The target is a ClbS/DfsB family four-helix bundle protein from Chloroflexota.

Target sequence: MDVIIFAREWSQPEANVRISAMSSVEQLLAELDGAREQLLVVIEMLPDEALIQPGAIGDWSIADVLVNLTVWESELVTALMQIEKGKRPTRLLAALAEAEAYNQARYEENQERELDRIFDDLIKVRLELEEWLETLNDRDLTDGQRYKWLNGRPLAHLIRQVTIENERRYLPAITHFAQQWQATQDEMEQGDVIPLATISILNTGE

Starting nanobody, numbered sequentially rather than by an antibody scheme: QVQLQESGGGLVQPGGSLRLSCAASGTLFSVNSMGWYRQAPGKERELVASITKYGLTNYAESVEGRFTISRDNVKNTLYLQMNSLKPEDTAMYYCRDRILRSWGQGTQVTVSS

The two are predicted to dock like this:
């Protein structure tokens, strides 16, 4: 006995018009904006000296994080160009397979880059990425069978992994660093010089 | 490099309205998140409203429902429509390109009877 409670969705073909809120591309672009907004809220009131100070994440400054976001989005742009030509994006896939080594190599290569250039590149690469994303349709982004080298995952999942999730992953550490930097500046602005005895304790505490 | 020039401030009675403008010179205005900030005497500069490239807006709780941020990417101009103004809205108002971290010079808004 199989009493189908709601199995019959009787076809009402032209009687139902569904209003979609957003295409999958529009939703992805909005998510990119949202993640970037979260980052901007944290860093926008910091002075340039705070952005270049090491220690936000391990040895990295916030500026180093911005370079990291930029280089991954650039890899994604290259990957989308290859995908448009019907090619497997081997460069991006290799970088993902060895992501820590990739990150370290790009960190080392970019140590001489000025902050203004870092922001310019961040903007330019994001603009190019958005232009490429706008060439994709919903099937390209959401069909897990569209690209066999994704092993059942949709392309949108890879794009989110490389962009939104990467950016979000850094956010707690950057937030903590920004708070600590502000606290240190408040102590210095109150006119307190660290007493020599305090400095000696700190230097010998290791 | 972006240059920002605010205008439209002034003296207004409580309950009145003002429209602030921020003229931007530069090719990147249309692709960056922009914001309006304010600084009252003795207080830190605070975000009032922001708008992203794709039109996602955010407002400080104290101004939500009264202020509207908008952008005209053809004229490279950011706007802040301020309605139902209160004395506590009295401040110097600044626009900012939040990606390039550029500030304008500010425009004074004074709400008093």
């Amino acid at each position: 006995m199989d009493v189908i409670i709601f199995a019959r969705e009787w076809s009402q073909p032209e009687a139902n018009v569904r209003i979609s809120a957003m295409s999958s591309v529009e939703q992805l672009l909005a998510e990119l904006d949202g993640a970037r907004e979260q980052l901007l809220v944290v860093i926008e009131m910091l002075p340039d000296e705070a952005l270049i100070q090491p220690g936000a994440i391990g040895d990295w400054s916030i500026a180093d994080v911005l370079v990291n976001l930029t280089v991954w989005e650039s890899e994604l742009v290259t990957a989308l160009m290859q995908i448009e030509k019907g090619k497997r994006p081997t460069r991006l896939l290799a970088a993902l397979a060895e992501a820590e080594a990739y990150n370290q190599a790009r960190y080392e290569e970019n140590q001489e880059r000025e902050l203004d250039r870092i922001f310019d590149d961040l903007i330019k690469v994001r603009l190019e990425l958005e232009e490429w994303l706008e060439t994709l349709n919903d099937r390209d982004l959401t069909d897990g069978q569209r690209y066999k080298w994704l092993n059942g995952r949709p392309l949108a999942h890879l794009i989110r992994q490389v962009t939104i999730e990467n950016e979000r992953r850094y956010l707690p550490a950057i937030t903590h660093f920004a708070q600590q930097w502000q606290a240190t500046q408040d102590e210095m602005e109150q006119g307190d010089v660290i007493p020599l005895a305090t400095i000696s304790i700190l230097n010998t505490g290791e | 490099q972006v240059q920002l020039q605010e205008s439209g401030g002034g003296l207004v009675q409580p309950g009145g309205s003002l429209r602030l403008s921020c003229a931007a010179s530069g090719t990147l205005f249309s692709v960056n998140s922009m914001g309006w900030y304010r600084q009252a005497p003795g207080k830190e500069r605070e975000l009032v409203a922001s708008i992203t490239k794709y039109g996602l807006t955010n407002y400080a709780e104290s101004v939500e429902g009264r202020f509207t941020i908008s952008r005209d990417n053809v004229k490279n101009t950011l706007y802040l429509q301020m309605n139902s103004l209160k004395p506590e809205d009295t401040a110097m108002y600044y626009c900012r390109d939040r990606i390039l971290r550029s500030w304008g010079q500010g425009t004074q808004v004074t709400v008093s009877s």

All structures and binding outcomes here come from computed models, not measurements.

The first variant of the nanobody is S50D+L56G. In CDR2, S50 hydrogen-bonds to target E37 and L56 grazes target G34. The variant is predicted to bind more weakly than the starting design, which remains the reference. No reliable pose emerges, but an aspartate beside E37 would plausibly be repelled.

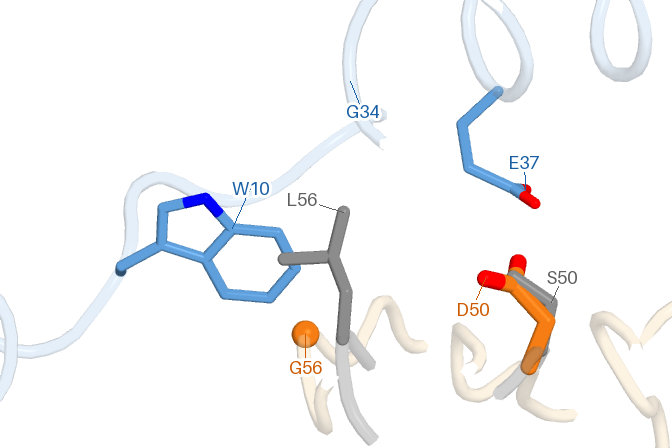
S50D+L56G near target G34 and E37, with old side chains in gray, new ones in orange and target residues in blue. In every panel, a dashed line is a polar contact in that particular model; the text goes by what most predictions agree on, which may be fewer bonds.

S33I+L100F changes a CDR1 serine that brushes target E37 and L40, and a CDR3 leucine resting on target I123. Predicted affinity falls. The placement is too uncertain to show why these larger hydrophobic side chains fare poorly.

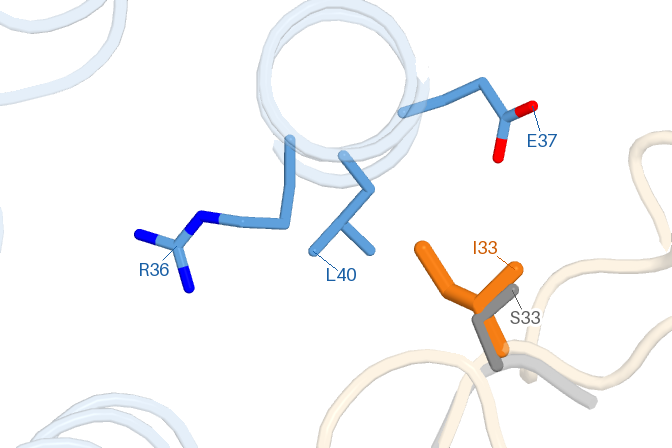
S33I with target R36, E37 and L40.

S33K+Y54F alters the same serine along with CDR2's Y54, which touches target L29 and hydrogen-bonds to target E130 and, through the backbone, D33. The pair is predicted to impair binding severely. There is no dependable pose, though losing the hydroxyl that can reach E130 may contribute.

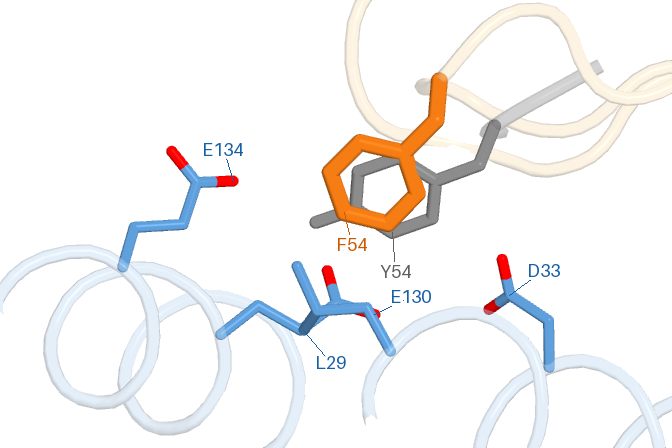
Y54F with target L29, D33, E130 and E134.

S50Y+R98K replaces the serine bonded to target E37 and a CDR3 arginine that forms salt bridges with target E37 and E44 and lies against L40. Predicted affinity falls sharply, and the model finds no convincing arrangement. Lysine keeps the charge but may not span both glutamates as arginine does, and tyrosine may crowd position 50.

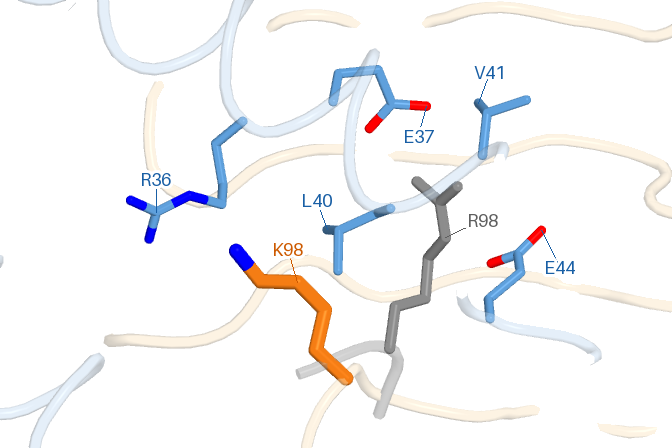
R98K, laid onto the reference pose, with target E37, L40 and E44.

In V31I+L56S, the CDR1 valine sits against target L127 and the leucine skims target G34. This variant is predicted to bind more weakly. With its pose unsettled, the contacts offer no explanation.

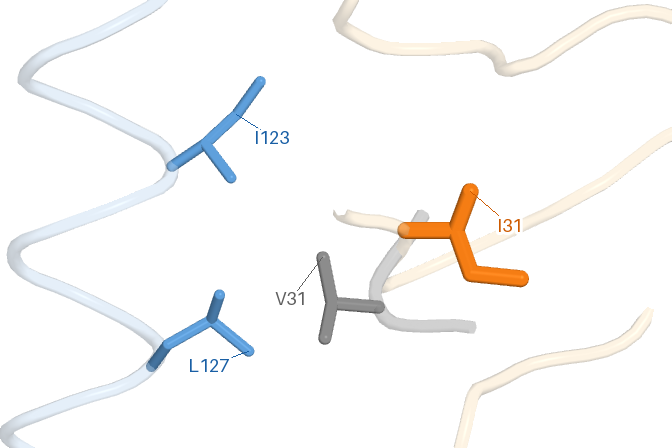
V31I with target I123 and L127.

L56R+I99Y changes that lightly engaged leucine again, together with a CDR3 isoleucine touching target L40 and I123. Predicted affinity rises, and this becomes the reference. Y99 hydrogen-bonds to target R36 and nestles against R36, L40, F119, L122 and I123, while R56 only brushes target D33. The ring probably fills the hydrophobic patch better than isoleucine, although the replacements are not tested apart. Binder L100 loses its contact with I123.

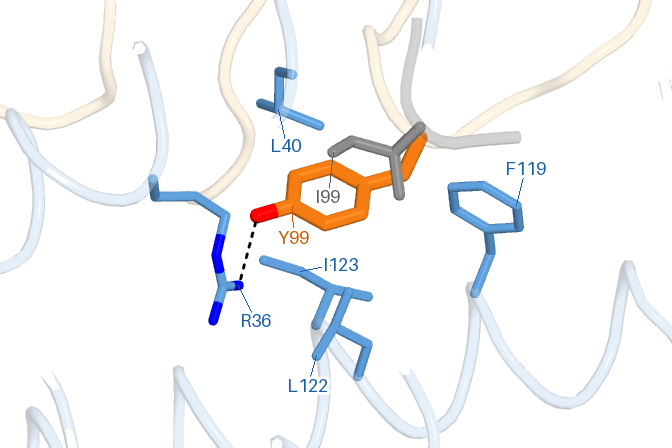
I99Y with target R36, L40, F119, L122 and I123.

S33F+L100R replaces a serine just reaching target L40 and a leucine that now has no lasting partner. The pair is predicted to improve binding and is carried forward. F33 lies across target D33, R36 and L40, and R100 forms a salt bridge with target D120, while Y99 loses touch with F119. Added burial and a complementary charge may both help.

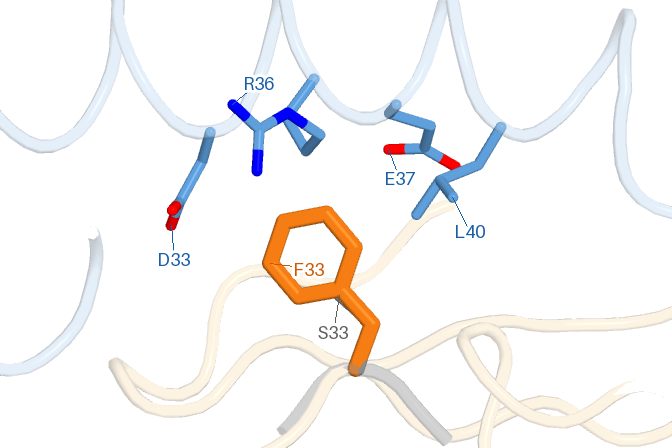
S33F with target D33, R36, E37 and L40.

R98K+Y99F+R100S changes a stretch of CDR3 in which R98 pairs with target E37 and E44, Y99 bonds to target R36 from the hydrophobic patch, and R100 pairs with target D120. The variant is predicted to bind far more weakly. No pose is trustworthy, but each replacement removes or alters a polar group that was engaging the target.

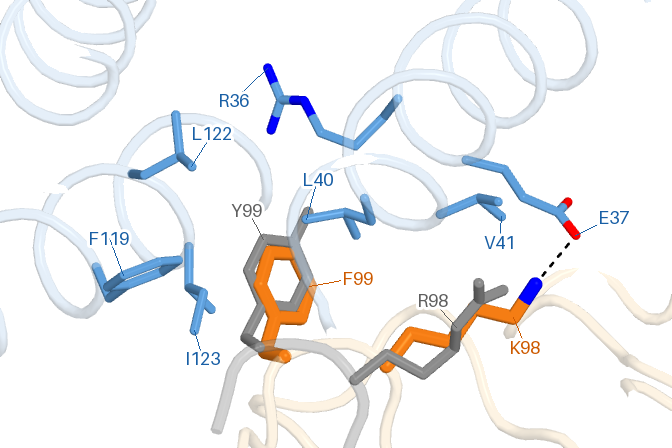
R98K+Y99F with target R36, E37, L40 and I123.

In S30N+V31G+K53H, S30 has no stable contact, V31 leans on target L127, and CDR2's K53 forms a salt bridge with target E130. Predicted affinity rises substantially, making this the new reference. H53 rests against L127 while hydrogen-bonding to E130, and N30 and G31 make only light contact. Binder L28 now meets target D120 and I123, and Y99 regains F119, although R101 loses its salt bridge to target D116. The loops may settle better onto this helix, but no single replacement can be credited.

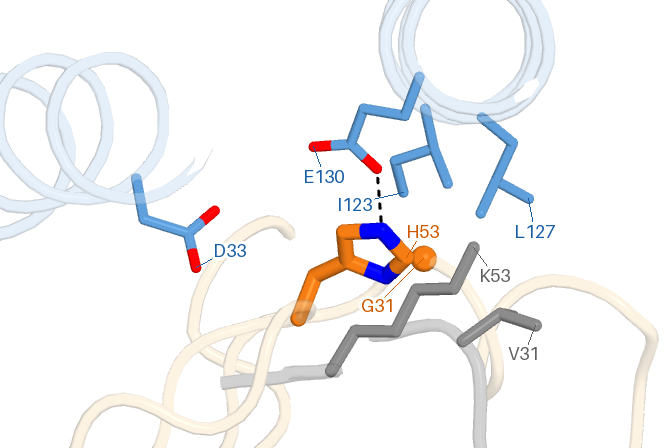
V31G+K53H with target I123, L127 and E130.

Y54E+G55R+R101S comes next. Y54 touches target L29 and now hydrogen-bonds to E134 as well as D33, while G55 has no regular partner. R101, in CDR3, lies along target I43, E44 and L51, bonds to the L46 backbone and forms a salt bridge with D48. The variant is predicted to bind much more weakly. E54 sits near target E130 and E134, R55 finds no partner, and S101 manages only contact with target P47 and a hydrogen bond to D48. Repulsion and the lost arginine contacts are both likely costs.

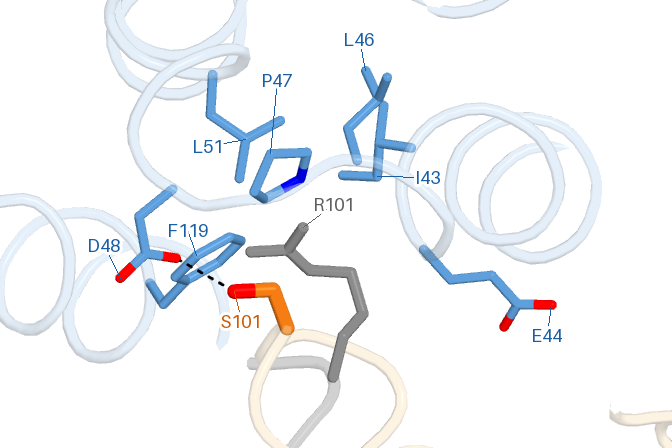
R101S with target I43, E44, L46, P47, D48 and L51.

S50G+R101T replaces a serine now only grazing target E37 and the arginine anchored at target L46 and D48. Predicted affinity drops steeply, with no credible pose. Threonine probably lacks the reach and charge to stand in for R101.

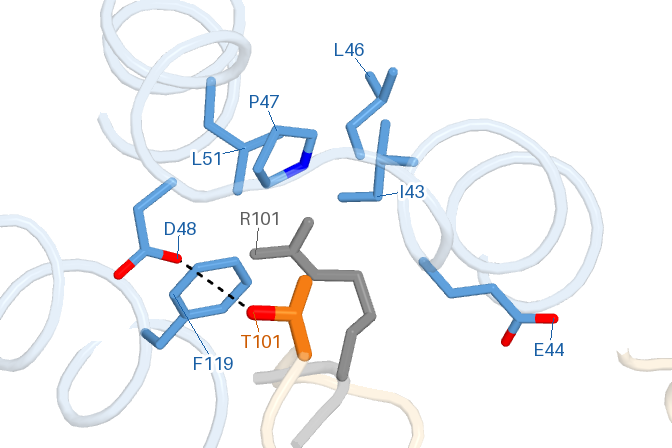
R101T with target I43, L46, D48 and L51.

N30S+R98P+R100V replaces an asparagine brushing target L127, the arginine paired with target E37 and E44, and R100, which now engages target D116, F119 and D120. The combination is predicted to impair binding greatly. Its placement is unresolved, but both arginines' salt bridges become impossible, and proline may distort CDR3.

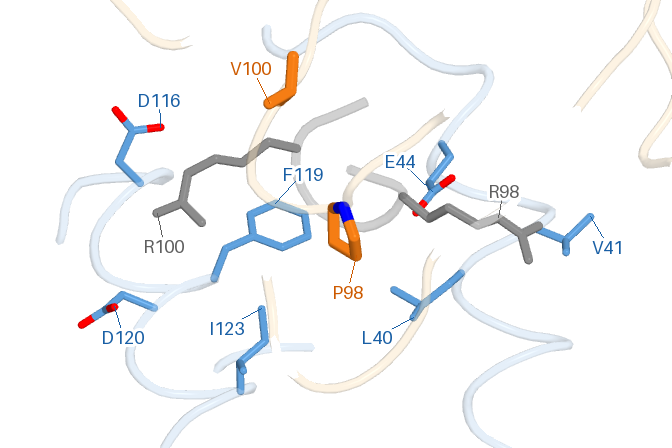
R98P+R100V with target E44, D116, F119 and D120.

In G31D+F33D+Y99R, the glycine lightly touches target I123 and L127, F33 covers target D33, R36, E37 and L40, and Y99 fills the hydrophobic patch. Predicted affinity falls a long way. The pose shifts, the aspartate at binder position 33 has no stable contact, and binder D31 just reaches L127. R99 pairs with target D120 and touches I123, which apparently cannot make up for losing both rings.

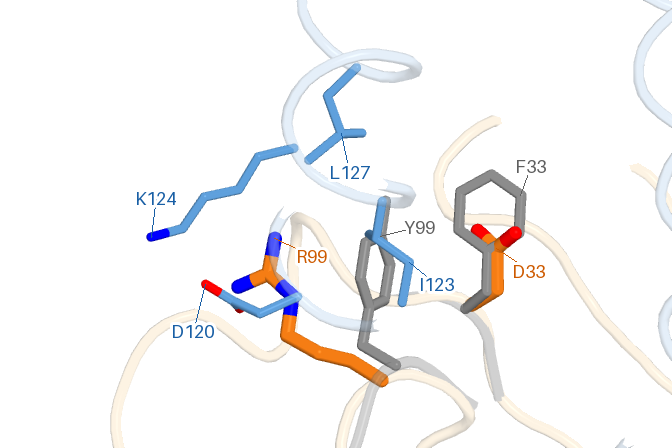
F33D+Y99R with target D120, I123 and L127, the old binder laid onto the new pose.

L28M+R101S changes the CDR1 leucine lying against target D120 and I123, and the arginine at target L46 and D48. This variant is predicted to bind far more weakly. In a shifted pose, M28 only skims D120 and S101 has no lasting contact. Binder R100 leaves D120 for D48, suggesting that filling the vacancy costs it its own site.

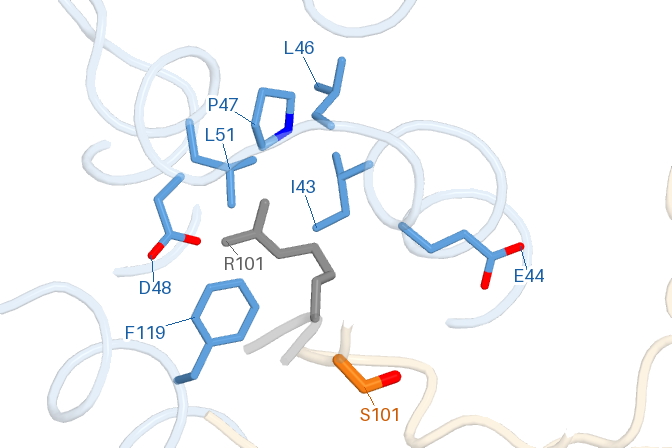
R101S with target I43, E44, L46, D48 and L51.

Y99Q+R101L replaces the tyrosine bonded to target R36 and the arginine paired with target D48. Predicted affinity falls markedly. Q99 touches only target L40 and I123, and L101 meets target E44, L51 and F119 without the bonds to L46 and D48. Nonpolar contact alone seems insufficient at 101, though the smaller footprint at 99 may matter as much.

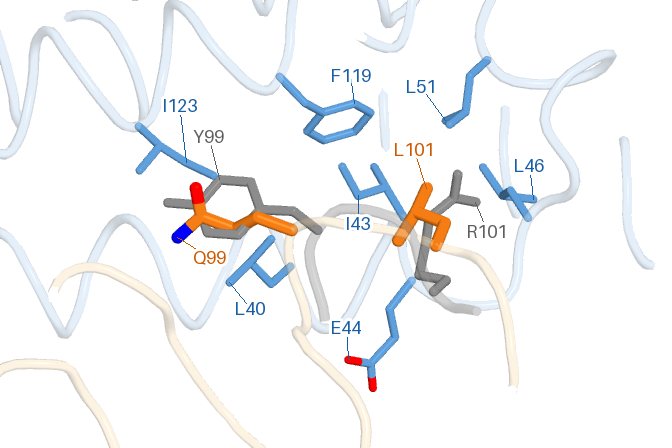
Y99Q+R101L with target L40, E44, L51, F119 and I123.

G31F+F33Y+H53Q changes the glycine near target I123 and L127, the ring over target R36 and L40, and the histidine at target L127 and E130. Predicted affinity is essentially unchanged, so the reference stays. The pose shifts, with Y33 touching I123 and taking over the hydrogen bond to E130. Q53 keeps contact with L127, F31 finds no steady partner, and binder L28 loses its contacts. Gains and losses appear to cancel.

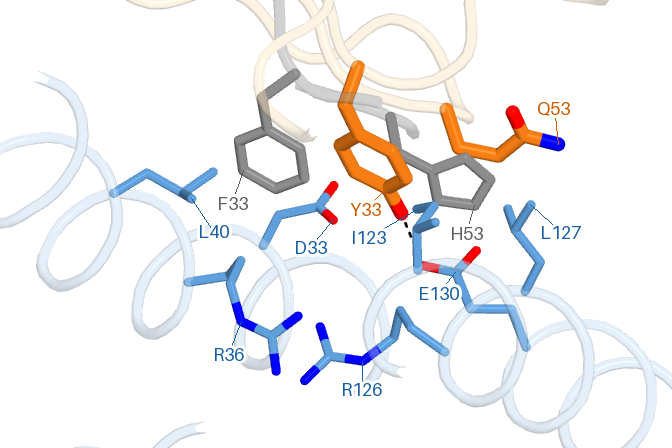
F33Y+H53Q with target I123, L127 and E130.

In S50D+Y54F+R101I, the serine skims target E37, the tyrosine bonds to target D33 and E134, and the arginine holds target L46 and D48. The set is predicted to impair binding heavily. No reliable pose is available, but adding an acid near E37 while removing a hydroxyl and a positive charge probably suits this acidic surface poorly.

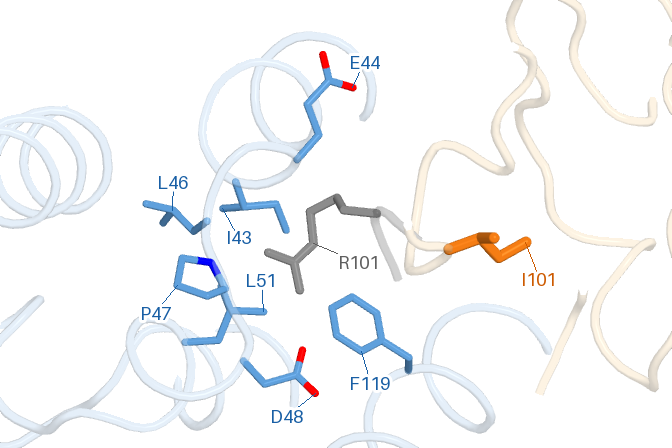
R101I with target I43, L46, D48 and L51.

G31L+N32E+R98Y replaces the CDR1 glycine and asparagine, both grazing target I123, and the arginine bridging target E37 and E44. The variant is predicted to bind more weakly. The binder shifts, leaving L31 without stable contact. E32 touches target I123 and L127 but approaches the like-charged E130, and Y98 rests against E44 with no salt bridge. Poorer charge matching is a likely cause.

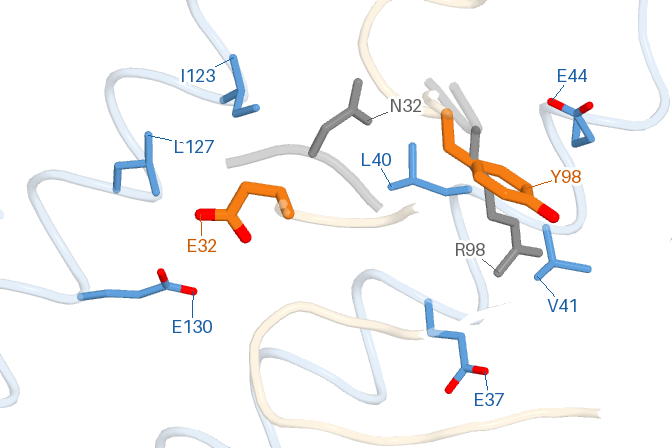
N32E+R98Y with target E37, E44, I123, L127 and E130.

The best design carries S30N+V31G+S33F+K53H+L56R+I99Y+L100R. It has a confidently modelled interface and is predicted to bind far more tightly than the starting nanobody.

Final sequence: QVQLQESGGGLVQPGGSLRLSCAASGTLFNGNFMGWYRQAPGKERELVASITHYGRTNYAESVEGRFTISRDNVKNTLYLQMNSLKPEDTAMYYCRDRYRRSWGQGTQVTVSS

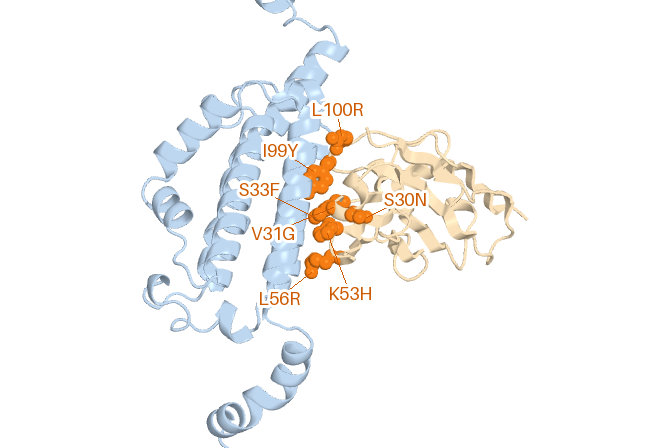
The final complex, with the target in pale blue, the binder in pale orange and side chains that differ from the start as orange spheres.

The predictions favor a binder that covers the target's hydrophobic patch with aromatic rings and meets the surrounding acids with arginines. Tyrosine suits binder position 99, lying among target L40, F119, L122 and I123 and bonding to R36. An aromatic suits 33, with phenylalanine retained and tyrosine tolerated in another pose. Arginine is favored at 98 for target E37 and E44, at 100 for D116 and D120, and at 101 for D48 and the L46 backbone.

Around this core, binder H53 and Y54 combine rings with hydrogen bonds to target E130 and E134, binder T52 and framework Y37 bond to target D33 and E44 respectively, and binder L28 covers target I123. The predictions disfavor variants that replace R98 or R101, give up Y99, or put acids at binder positions 32, 33, 50 or 54. Because every replacement comes in a combination, these preferences are inferred from patterns across variants.